The starting design is a nanobody that sits against a nucleotidyltransferase family protein from Cetobacterium (possibly a single domain of it), using both its CDRs and its framework. All structures here are models, and whether binding goes up or down is computed, with no measurement to confirm it.

Target: MLKKDLYSHRSEILEICENEGIKKLMLFGSTAREESSSISDIDFLVEFKTNKSLFKIIALKHKLEDLLQNNVDLLTPDSLSPYFKNDVLKEAEIFYEA

Starting nanobody: QVQLQESGGGLVQAGGSLRLSCAASGTISSIISMGWYRQAPGKERELVAGIASDRSTGYADSVKGRFTISRDNAKNTVYLQMNSLKPEDTAVYYCAVNIRNPDGIGGLRTYWGQGTQVTVSS

Here is the predicted structure of the unmutated complex.
């Protein structure tokens, strides 16, 4: 998904973030770098206000995919590989912060 | 690529039971979770039940005590036992498989089945 197209859905994404108890949502990867195509995956790093089960996180991924009609790779700090963590945090930009 | 083969849907009277199954094949070495979603006409697709590779489970509140998810790891197959069915359980039920992306970052890729209709008549 192109970055401009992602941001055209910003109000709907922010509503989902509020309803799902998200503390912070960060965009990273090719979409954040403006190197994506229309079919590129969307990469988000998410922090919740309270711990969430794996199934709640996966359900949120699917809710975002239904909205955006694109694959969403939704990571938490715990699921993010330590090997890539510094690179991801260096390029990540805040999309939503409660 | 991952292929999903769903079966077991159909028409049943209220109070009845159905068992759904979904077999995953193809590039499936890294399955993290399998599960069932449903979508009724005019509604959003919702999580029904999920089962992780460590066999931990999660259920929607509306199905707790009535539905049971299980998996056969040798067959890469997930099952949903649906008991005490109600008309409001009527929906298309979708199997989903979540596989770790090979890029090593820690993300998941979801593969979806074609859906199977469950109709519960009063």
């Amino acid at each position: 998904m192109l970055k401009k197209d992602l941001y055209s859905h910003r109000s709907e994404i922010l509503e989902i973030c509020e309803n799902e108890g998200i503390k912070k949502l960060m965009l990273f990867g090719s979409t954040a770098r403006e190197e994506s195509s229309s079919i590129s995956d969307i990469d988000f790093l998410v922090e919740f206000k309270t711990n969430k089960s794996l199934f709640k996180i996966i359900a949120l991924k699917h809710k975002l995919e239904d909205l955006l009609q694109n694959n969403v790779d939704l990571l938490t700090p715990d699921s993010l590989s330590p090997y890539f963590k510094n690179d991801v945090l260096k390029e990540a930009e805040i999309f939503y912060e409660a | 690529q991952v292929q999903l083969q769903e079966s077991g849907g159909g028409l049943v009277q209220a109070g009845g039971s159905l068992r759904l199954s979904c077999a995953a094949s193809g590039t499936i070495s890294s399955i993290i979770s399998m599960g069932w979603y449903r979508q009724a006409p005019g509604k959003e697709r919702e999580l029904v039940a999920g089962i992780a590779s460590d066999r931990s489970t999660g259920y929607a509140d509306s199905v707790k005590g009535r539905f049971t998810i299980s998996r056969d790891n040798a067959k890469n197959t997930v099952y949903l036992q649906m008991n005490s069915l109600k008309p409001e359980d009527t929906a298309v039920y979708y199997c989903a498989v979540n596989i770790r992306n090979p890029d090593g970052i820690g993300g998941l890729r979801t593969y979806w089945g074609q859906g199977t209709q469950v109709t519960v008549s009063s």

Numbering is sequential along each chain, not by an antibody scheme. On the target's helical surface, Phe55 meets the binder's Leu47 and Ala52, Ile58 meets Asn98 and Leu108, and His62 meets Tyr37, Thr110 and Trp112. CDR3 extends further: Ile105 reaches target Ser81 and Phe84, Arg109 forms a salt bridge with target Asp41, and Asn101 hydrogen-bonds to target Asp73, which also has the binder's negatively charged Asp103 nearby.

Each mutant is built on, and compared with, the best design so far, which I call the incumbent.

## Mutant 1: Gly107→Lys

Gly107, in CDR3, only grazes Asp73 and Leu75 on the target's strands. With lysine there, the nanobody is predicted to bind more weakly. Yet Lys107 lies against both, forms salt bridges with target Asp43 and Asp73, and the binder's Asp103 no longer sits near Asp73. These favorable-looking contacts don't explain the result; perhaps the loop needs glycine's backbone freedom.

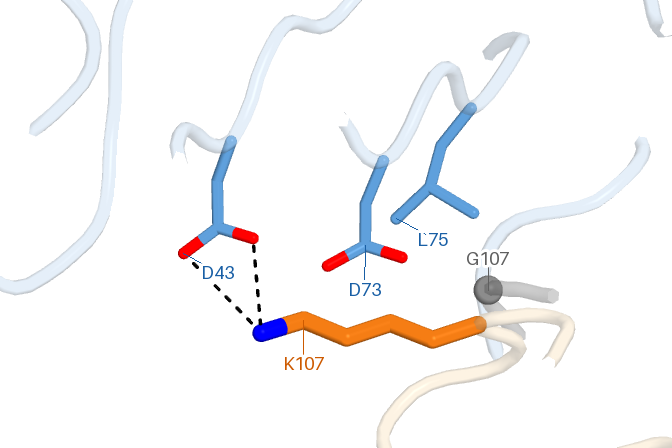
Gly107→Lys, old side chain gray and new one orange, with target Asp43, Asp73 and Leu75 in blue. Throughout, dashed lines are the polar contacts of just the one model drawn; the text follows the consensus of the predictions, so the two can differ.

## Mutant 2: Ile51→Leu/Gly104→Gln

Ile51 in CDR2 brushes target Phe55, while Gly104 in CDR3 brushes target Ser81 and Phe84. Predicted binding is weaker. Leu51 makes no consistent contact, and Gln104 lies loosely by target Asp41 and Asp73. The binder's Asn98 trades its contact with Ile58 for a hydrogen bond to His62. CDR3 may have shifted, though either substitution could be responsible.

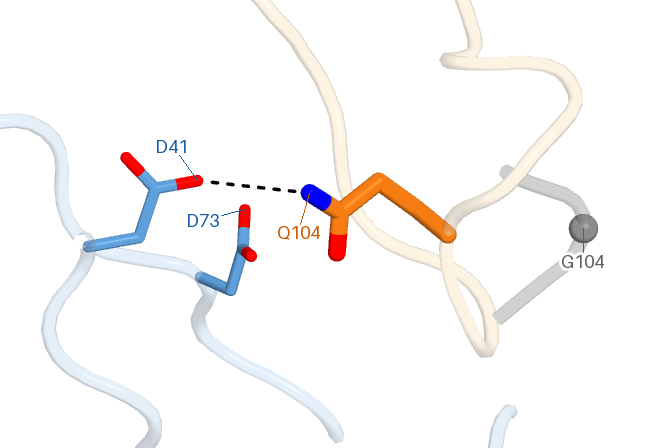
Gly104→Gln with target Asp41 and Asp73, the old binder superposed on the new pose.

## Mutant 3: Thr57→Ser/Gly106→Asn

Both original residues are marginal contacts, Thr57 (CDR2) with target Phe55 and Gly106 (CDR3) with target Leu75 and Ser79. This pair is predicted to bind more weakly. Ser57 stays marginal. Asn106 hydrogen-bonds to the Ser79 backbone, but the binder's Ile105 loses its backbone bond to target Ser81, which may be a poor exchange.

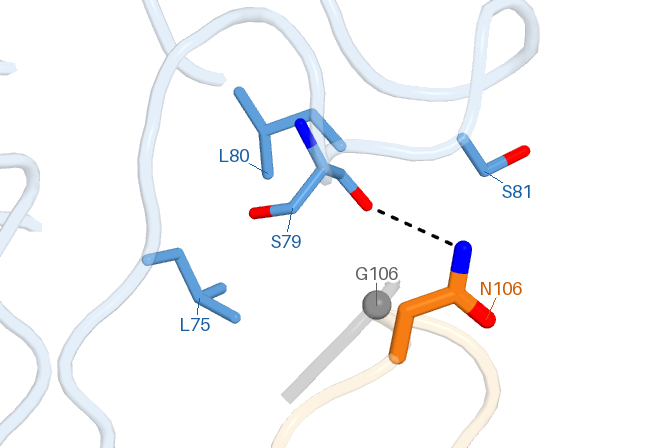
Gly106→Asn near target Leu75, Ser79, Leu80 and Ser81.

## Mutant 4: Ile105→Leu/Gly107→His

Ile105 rests against target Phe84 and bonds backbone to backbone with Ser81; Gly107 skims target Asp73 and Leu75. The prediction is much weaker binding. The complex cannot be modelled reliably, so there are no contacts to interpret. A ring at 107 might crowd the loop, but its effect is not isolated.

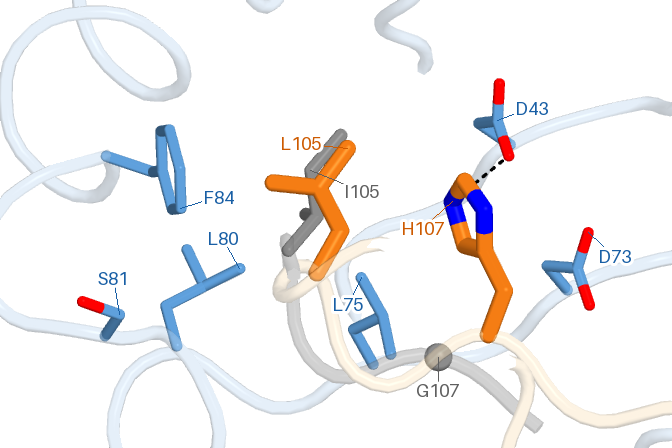
Ile105→Leu/Gly107→His with target Asp73, Leu75, Ser81 and Phe84.

## Mutant 5: Ala52→Ile/Ile105→Leu

Ala52 in CDR2 sits against target Phe55, and Ile105 against target Phe84. The mutant is predicted to bind more weakly. Ile52 reaches target Leu54 as well as Phe55, Leu105 keeps isoleucine's contacts, and the binder's Asn98 gains a hydrogen bond to His62. Nothing here accounts for the decline.

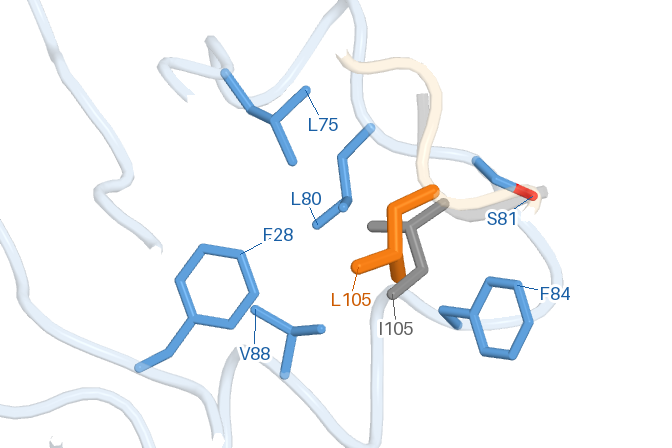
Ile105→Leu among target Phe28, Leu75, Leu80, Ser81 and Phe84.

## Mutant 6: Asn98→His/Ile105→Gly

Asn98 in CDR3 leans on target Ile58, while Ile105 engages target Ser81 and Phe84. Modelled binding weakens. His98 keeps the Ile58 contact and hydrogen-bonds to target His62, but the binder's Tyr37 and Thr110 lose their own bonds to it. Gly105 loses the Ser81 bond and scarcely reaches Phe84. Either disruption could matter.

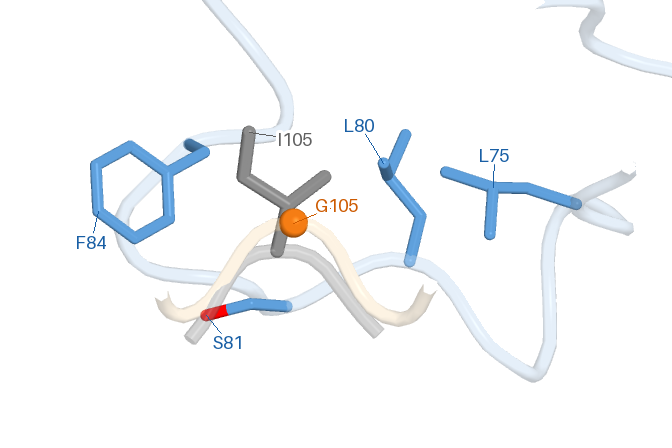
Ile105→Gly beside target Leu75, Leu80, Ser81 and Phe84.

## Mutant 7: Ile105→Asp

Here Ile105, with its contacts to target Ser81 and Phe84, changes alone. The aspartate version is predicted to bind more weakly. Asp105 gives up both contacts and ends up near target Asp43 and Asp73. Losing nonpolar contact while putting a carboxylate beside other carboxylates is the likely cost.

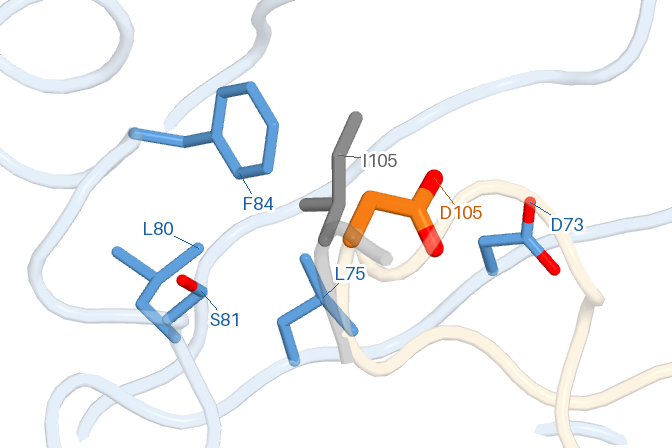
Ile105→Asp with target Asp73, Leu75, Ser81 and Phe84.

## Mutant 8: Ser33→Ala

Ser33 in CDR1 lightly touches target Leu54, Phe55 and Ile58. With alanine, the design is predicted to bind more tightly, and it becomes the incumbent. Ala33 still only grazes Phe55 and Ile58, and the binder's Asn98 gains a hydrogen bond to His62. That bond also appeared in losing mutants, so a better explanation may be the removal of a hydroxyl from beside a hydrophobic patch.

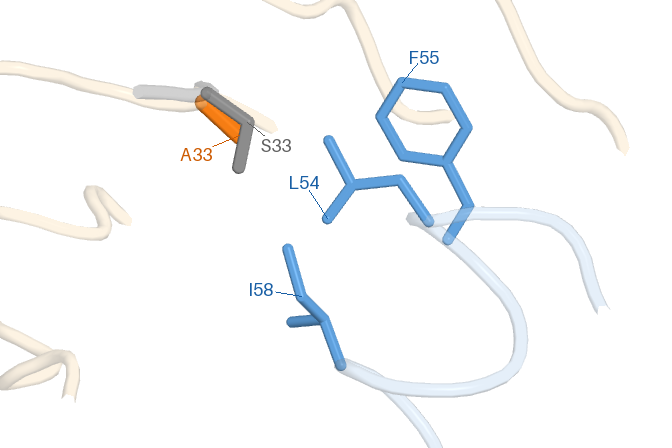
Ser33→Ala facing target Leu54, Phe55 and Ile58.

## Mutant 9: Gly104→Glu

In the new incumbent, the Gly104 backbone hydrogen-bonds to target Ser81. Glutamate weakens predicted binding. Glu104 merely brushes Ser81 and Phe84, and the binder's Asn101 loses its bond to target Asp73. Giving this position a side chain probably alters the loop's shape.

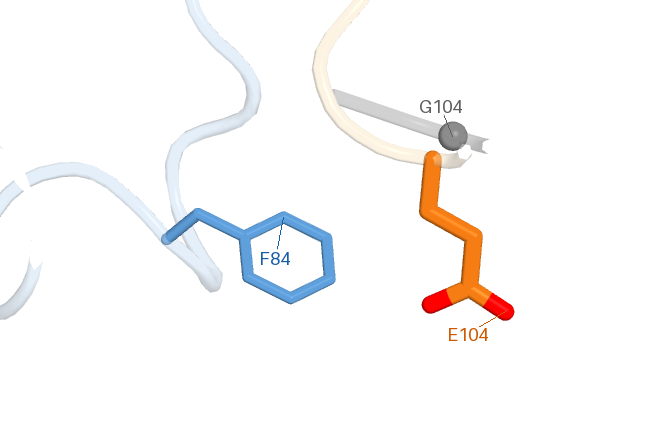
Gly104→Glu next to target Phe84.

## Mutant 10: Gly104→Glu/Gly107→Ala

Gly104 bonds to target Ser81, and Gly107 hovers by target Asp73 and Leu75. Replacing both gives a design predicted to bind much more weakly. Ala107 contacts Asp73 and the binder's Ile32 meets target Leu54, but Glu104 now lies near the similarly charged Asp41 and Asp73, and Asn101 again loses its bond. The drop exceeds that for Gly104→Glu alone, suggesting that even a methyl at 107 is costly in this setting.

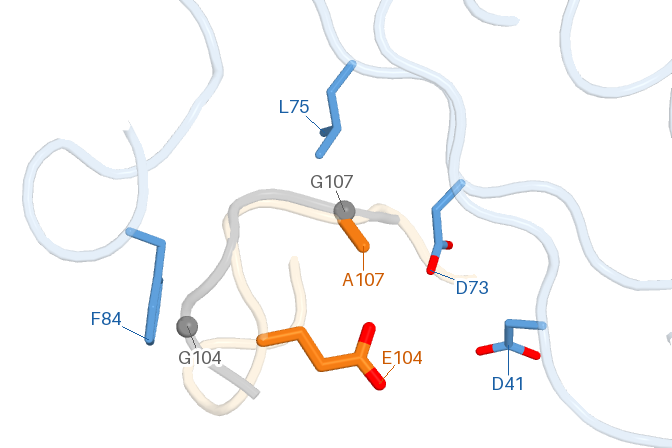
Gly104→Glu/Gly107→Ala with target Asp41, Asp73, Leu75 and Phe84.

## Mutant 11: Gly58→Asn/Leu108→Tyr

The binder's Gly58, in CDR2, just reaches target Phe55. Leu108, in CDR3, rests on target Ile58 and bonds through its backbone to Lys61. Tighter binding is predicted, so both substitutions join Ala33 in the incumbent.

The binder's Asn58 and Ala33 now sit against Phe55. Tyr108 lies along target Ile58 and Lys61, with backbone bonds to Lys61 and Asp73, while Asn98 loses its His62 bond. Fuller coverage of the helical surface plausibly helps, but the credit can't be divided between the substitutions.

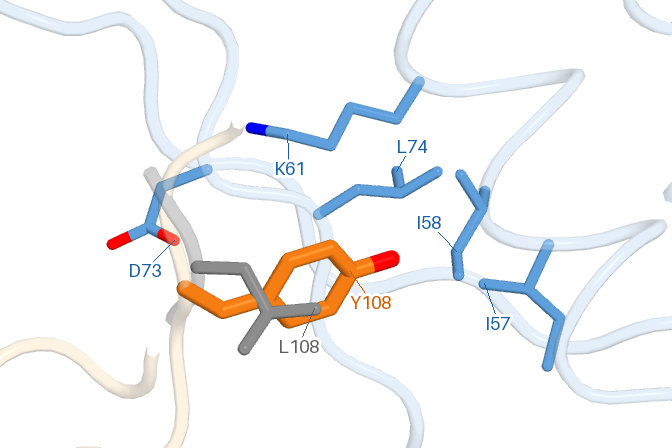
Leu108→Tyr with target Ile58, Lys61 and Asp73.

## Mutant 12: Asn98→Gln/Gly106→Phe

Asn98 contacts target Ile58, and Gly106 passes lightly over target Leu75 and Ser79. This combination is predicted to bind far more weakly. No dependable binding arrangement emerges. A phenyl ring may not fit where glycine was, although Gln98 could also contribute.

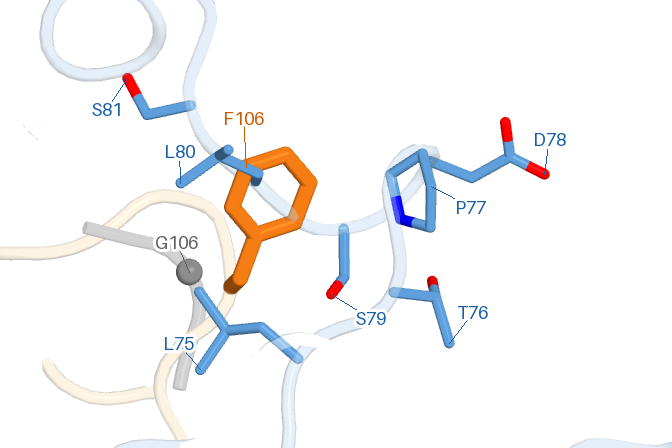
Gly106→Phe, superposed on the earlier design's pose, with target Leu75, Ser79, Leu80 and Ser81.

## Mutant 13: Gly50→Arg/Gly107→Asn

Gly50 in CDR2 has slight contact with target Phe55, as Gly107 does with target Asp73 and Leu75. Predicted binding falls sharply, and the nanobody's placement becomes uncertain. Arginine would bring bulk and charge to a hydrophobic patch, while asparagine removes the glycine at 107, so both are suspects.

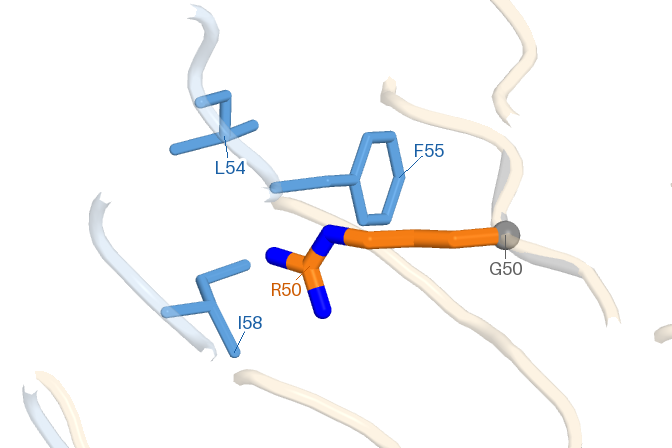
Gly50→Arg, superposed on the earlier design's pose, by target Leu54, Phe55 and Ile58.

## Mutant 14: Gly104→Glu

This substitution returns on the incumbent carrying Asn58 and Tyr108, where Gly104 still bonds to target Ser81. It is predicted to bind much more weakly, and the model settles on no trustworthy complex. The direction matches mutant 9, but the larger penalty suggests that the rest of the sequence matters.

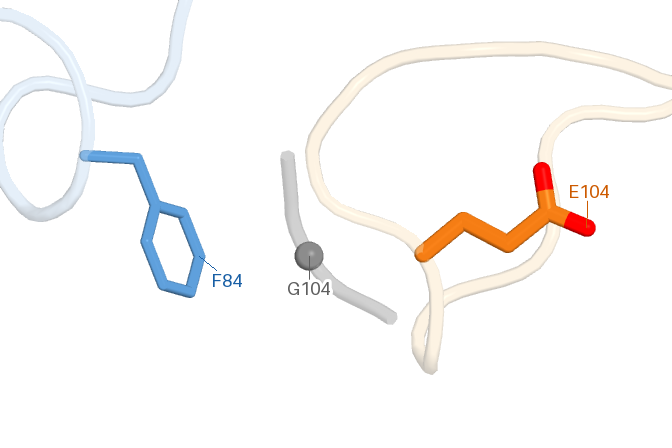
Gly104→Glu shown with target Phe84.

## Mutant 15: Gly104→Asp/Gly106→Leu

These glycines flank Ile105, with Gly104 bonded to target Ser81 and Gly106 skimming target Leu75 and Ser79. Much weaker binding is predicted, with no credible pose to inspect. Restricting the backbone on both sides of Ile105, while adding negative charge near the target's aspartates, may keep the loop from seating.

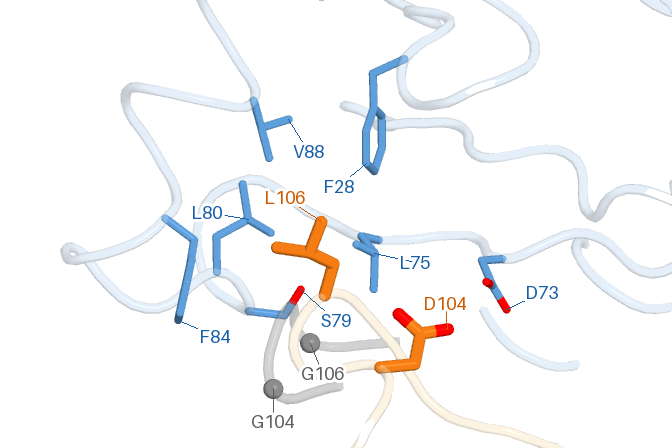
Gly104→Asp/Gly106→Leu with target Asp73, Leu75, Ser79 and Phe84.

## Mutant 16: Gly107→Thr

Gly107 still makes only glancing contact with target Asp73 and Leu75. The threonine mutant is predicted to bind more weakly. Thr107 presses against both, but the binder's Asn101 and the Tyr108 backbone lose their hydrogen bonds to Asp73. As with lysine, extra contact doesn't pay, which points toward a backbone preference for glycine.

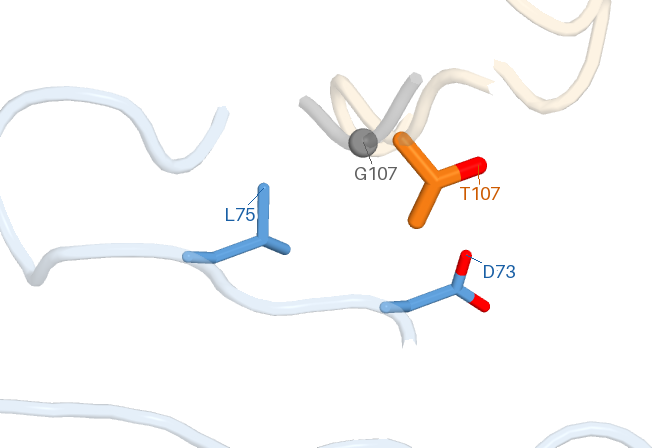
Gly107→Thr against target Asp73 and Leu75.

## Mutant 17: Met34→Leu/Tyr108→His

Met34 in CDR1 grazes target Phe55. Tyr108 covers target Ile58 and Lys61, with backbone bonds to Lys61 and Asp73. The pair is predicted to bind more tightly and is carried forward as the incumbent.

Leu34 remains peripheral. His108 keeps the backbone bonds and Lys61 contact but gives up Ile58, and the binder's Tyr37 loses its hydrogen bond to target His62. The contacts don't explain the gain, and either substitution might supply it.

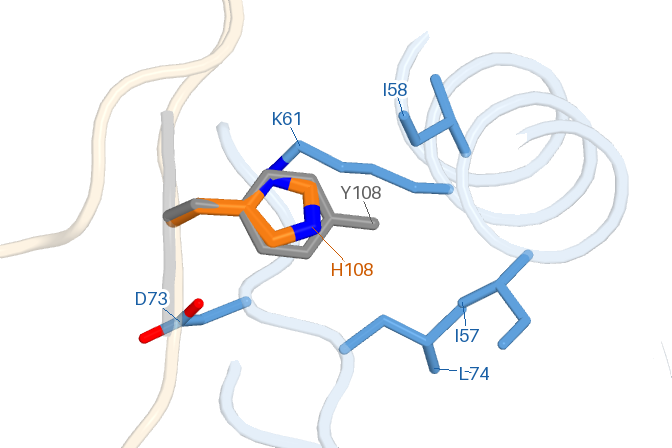
Tyr108→His with target Ile58, Lys61 and Asp73.

## Mutant 18: Ile51→Leu/Arg109→Leu

Ile51 brushes target Phe55, while Arg109 in CDR3 pairs with target Asp41 and lies against Asn71. The result is predicted to bind far more weakly. Leu51 stays marginal and Leu109 has no lasting contact. The binder's Ile105 gains contact with target Leu75, and Gly106 a backbone bond to Ser79, evidently without compensating. The lost salt bridge is the likeliest cause, though Ile51→Leu also appeared in an earlier losing pair.

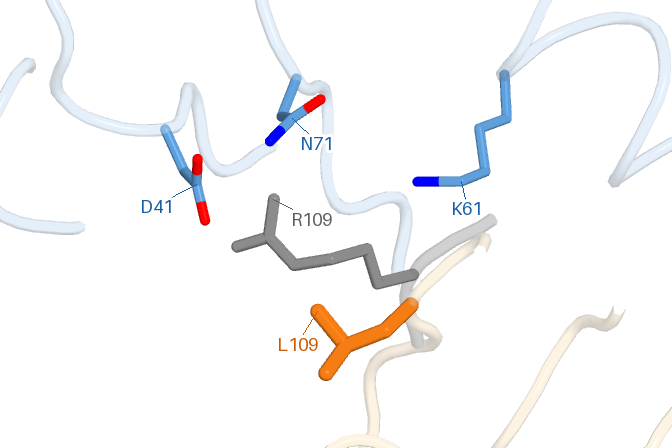
Arg109→Leu near target Asp41, Lys61 and Asn71.

## The final design

The best design overall is mutant 17, which differs from the start by Ser33→Ala/Met34→Leu/Gly58→Asn/Leu108→His. It is predicted to bind much more tightly than the starting nanobody, and its interface is modelled with confidence. That model also shows the binder's Ile32 against target Leu54, and framework Arg45 in a salt bridge with target Asp66.

Final sequence: QVQLQESGGGLVQAGGSLRLSCAASGTISSIIALGWYRQAPGKERELVAGIASDRSTNYADSVKGRFTISRDNAKNTVYLQMNSLKPEDTAVYYCAVNIRNPDGIGGHRTYWGQGTQVTVSS

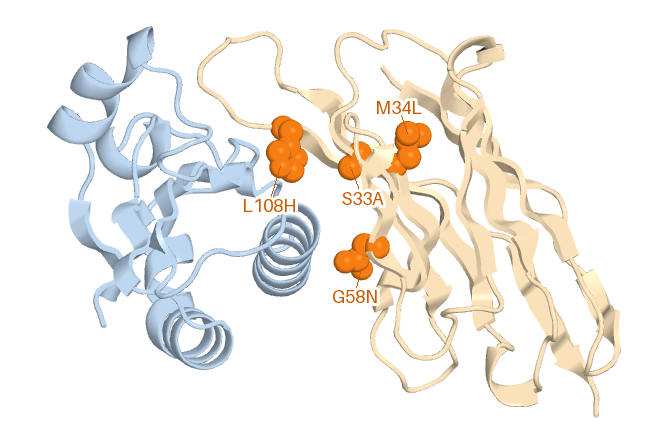
The final complex, target pale blue and binder pale orange, with side chains that differ from the start as orange spheres.

## What this target wants

The predictions favor covering the target's hydrophobic Leu54, Phe55 and Ile58 with small or moderate uncharged side chains: here Ile32, Ala33, Leu47, Ala52, Asn58 and Asn98. Target His62 is held by the binder's Tyr37, Thr110 and Trp112. A ring at binder position 108, lying along target Lys61, features in two improvements, though always alongside another substitution.

In CDR3, the models favor hydrophobic Ile105 against target Phe84, positively charged Arg109 opposite Asp41, and hydrogen bonds to Asp73 and Ser81. They disfavor acidic side chains at binder positions 104 and 105, near the target's aspartates. Every mutant replacing Gly104, Gly106 or Gly107 is predicted to bind more weakly, though Gly106 is never changed alone. Keep those glycines, even where a side chain appears to offer an extra contact.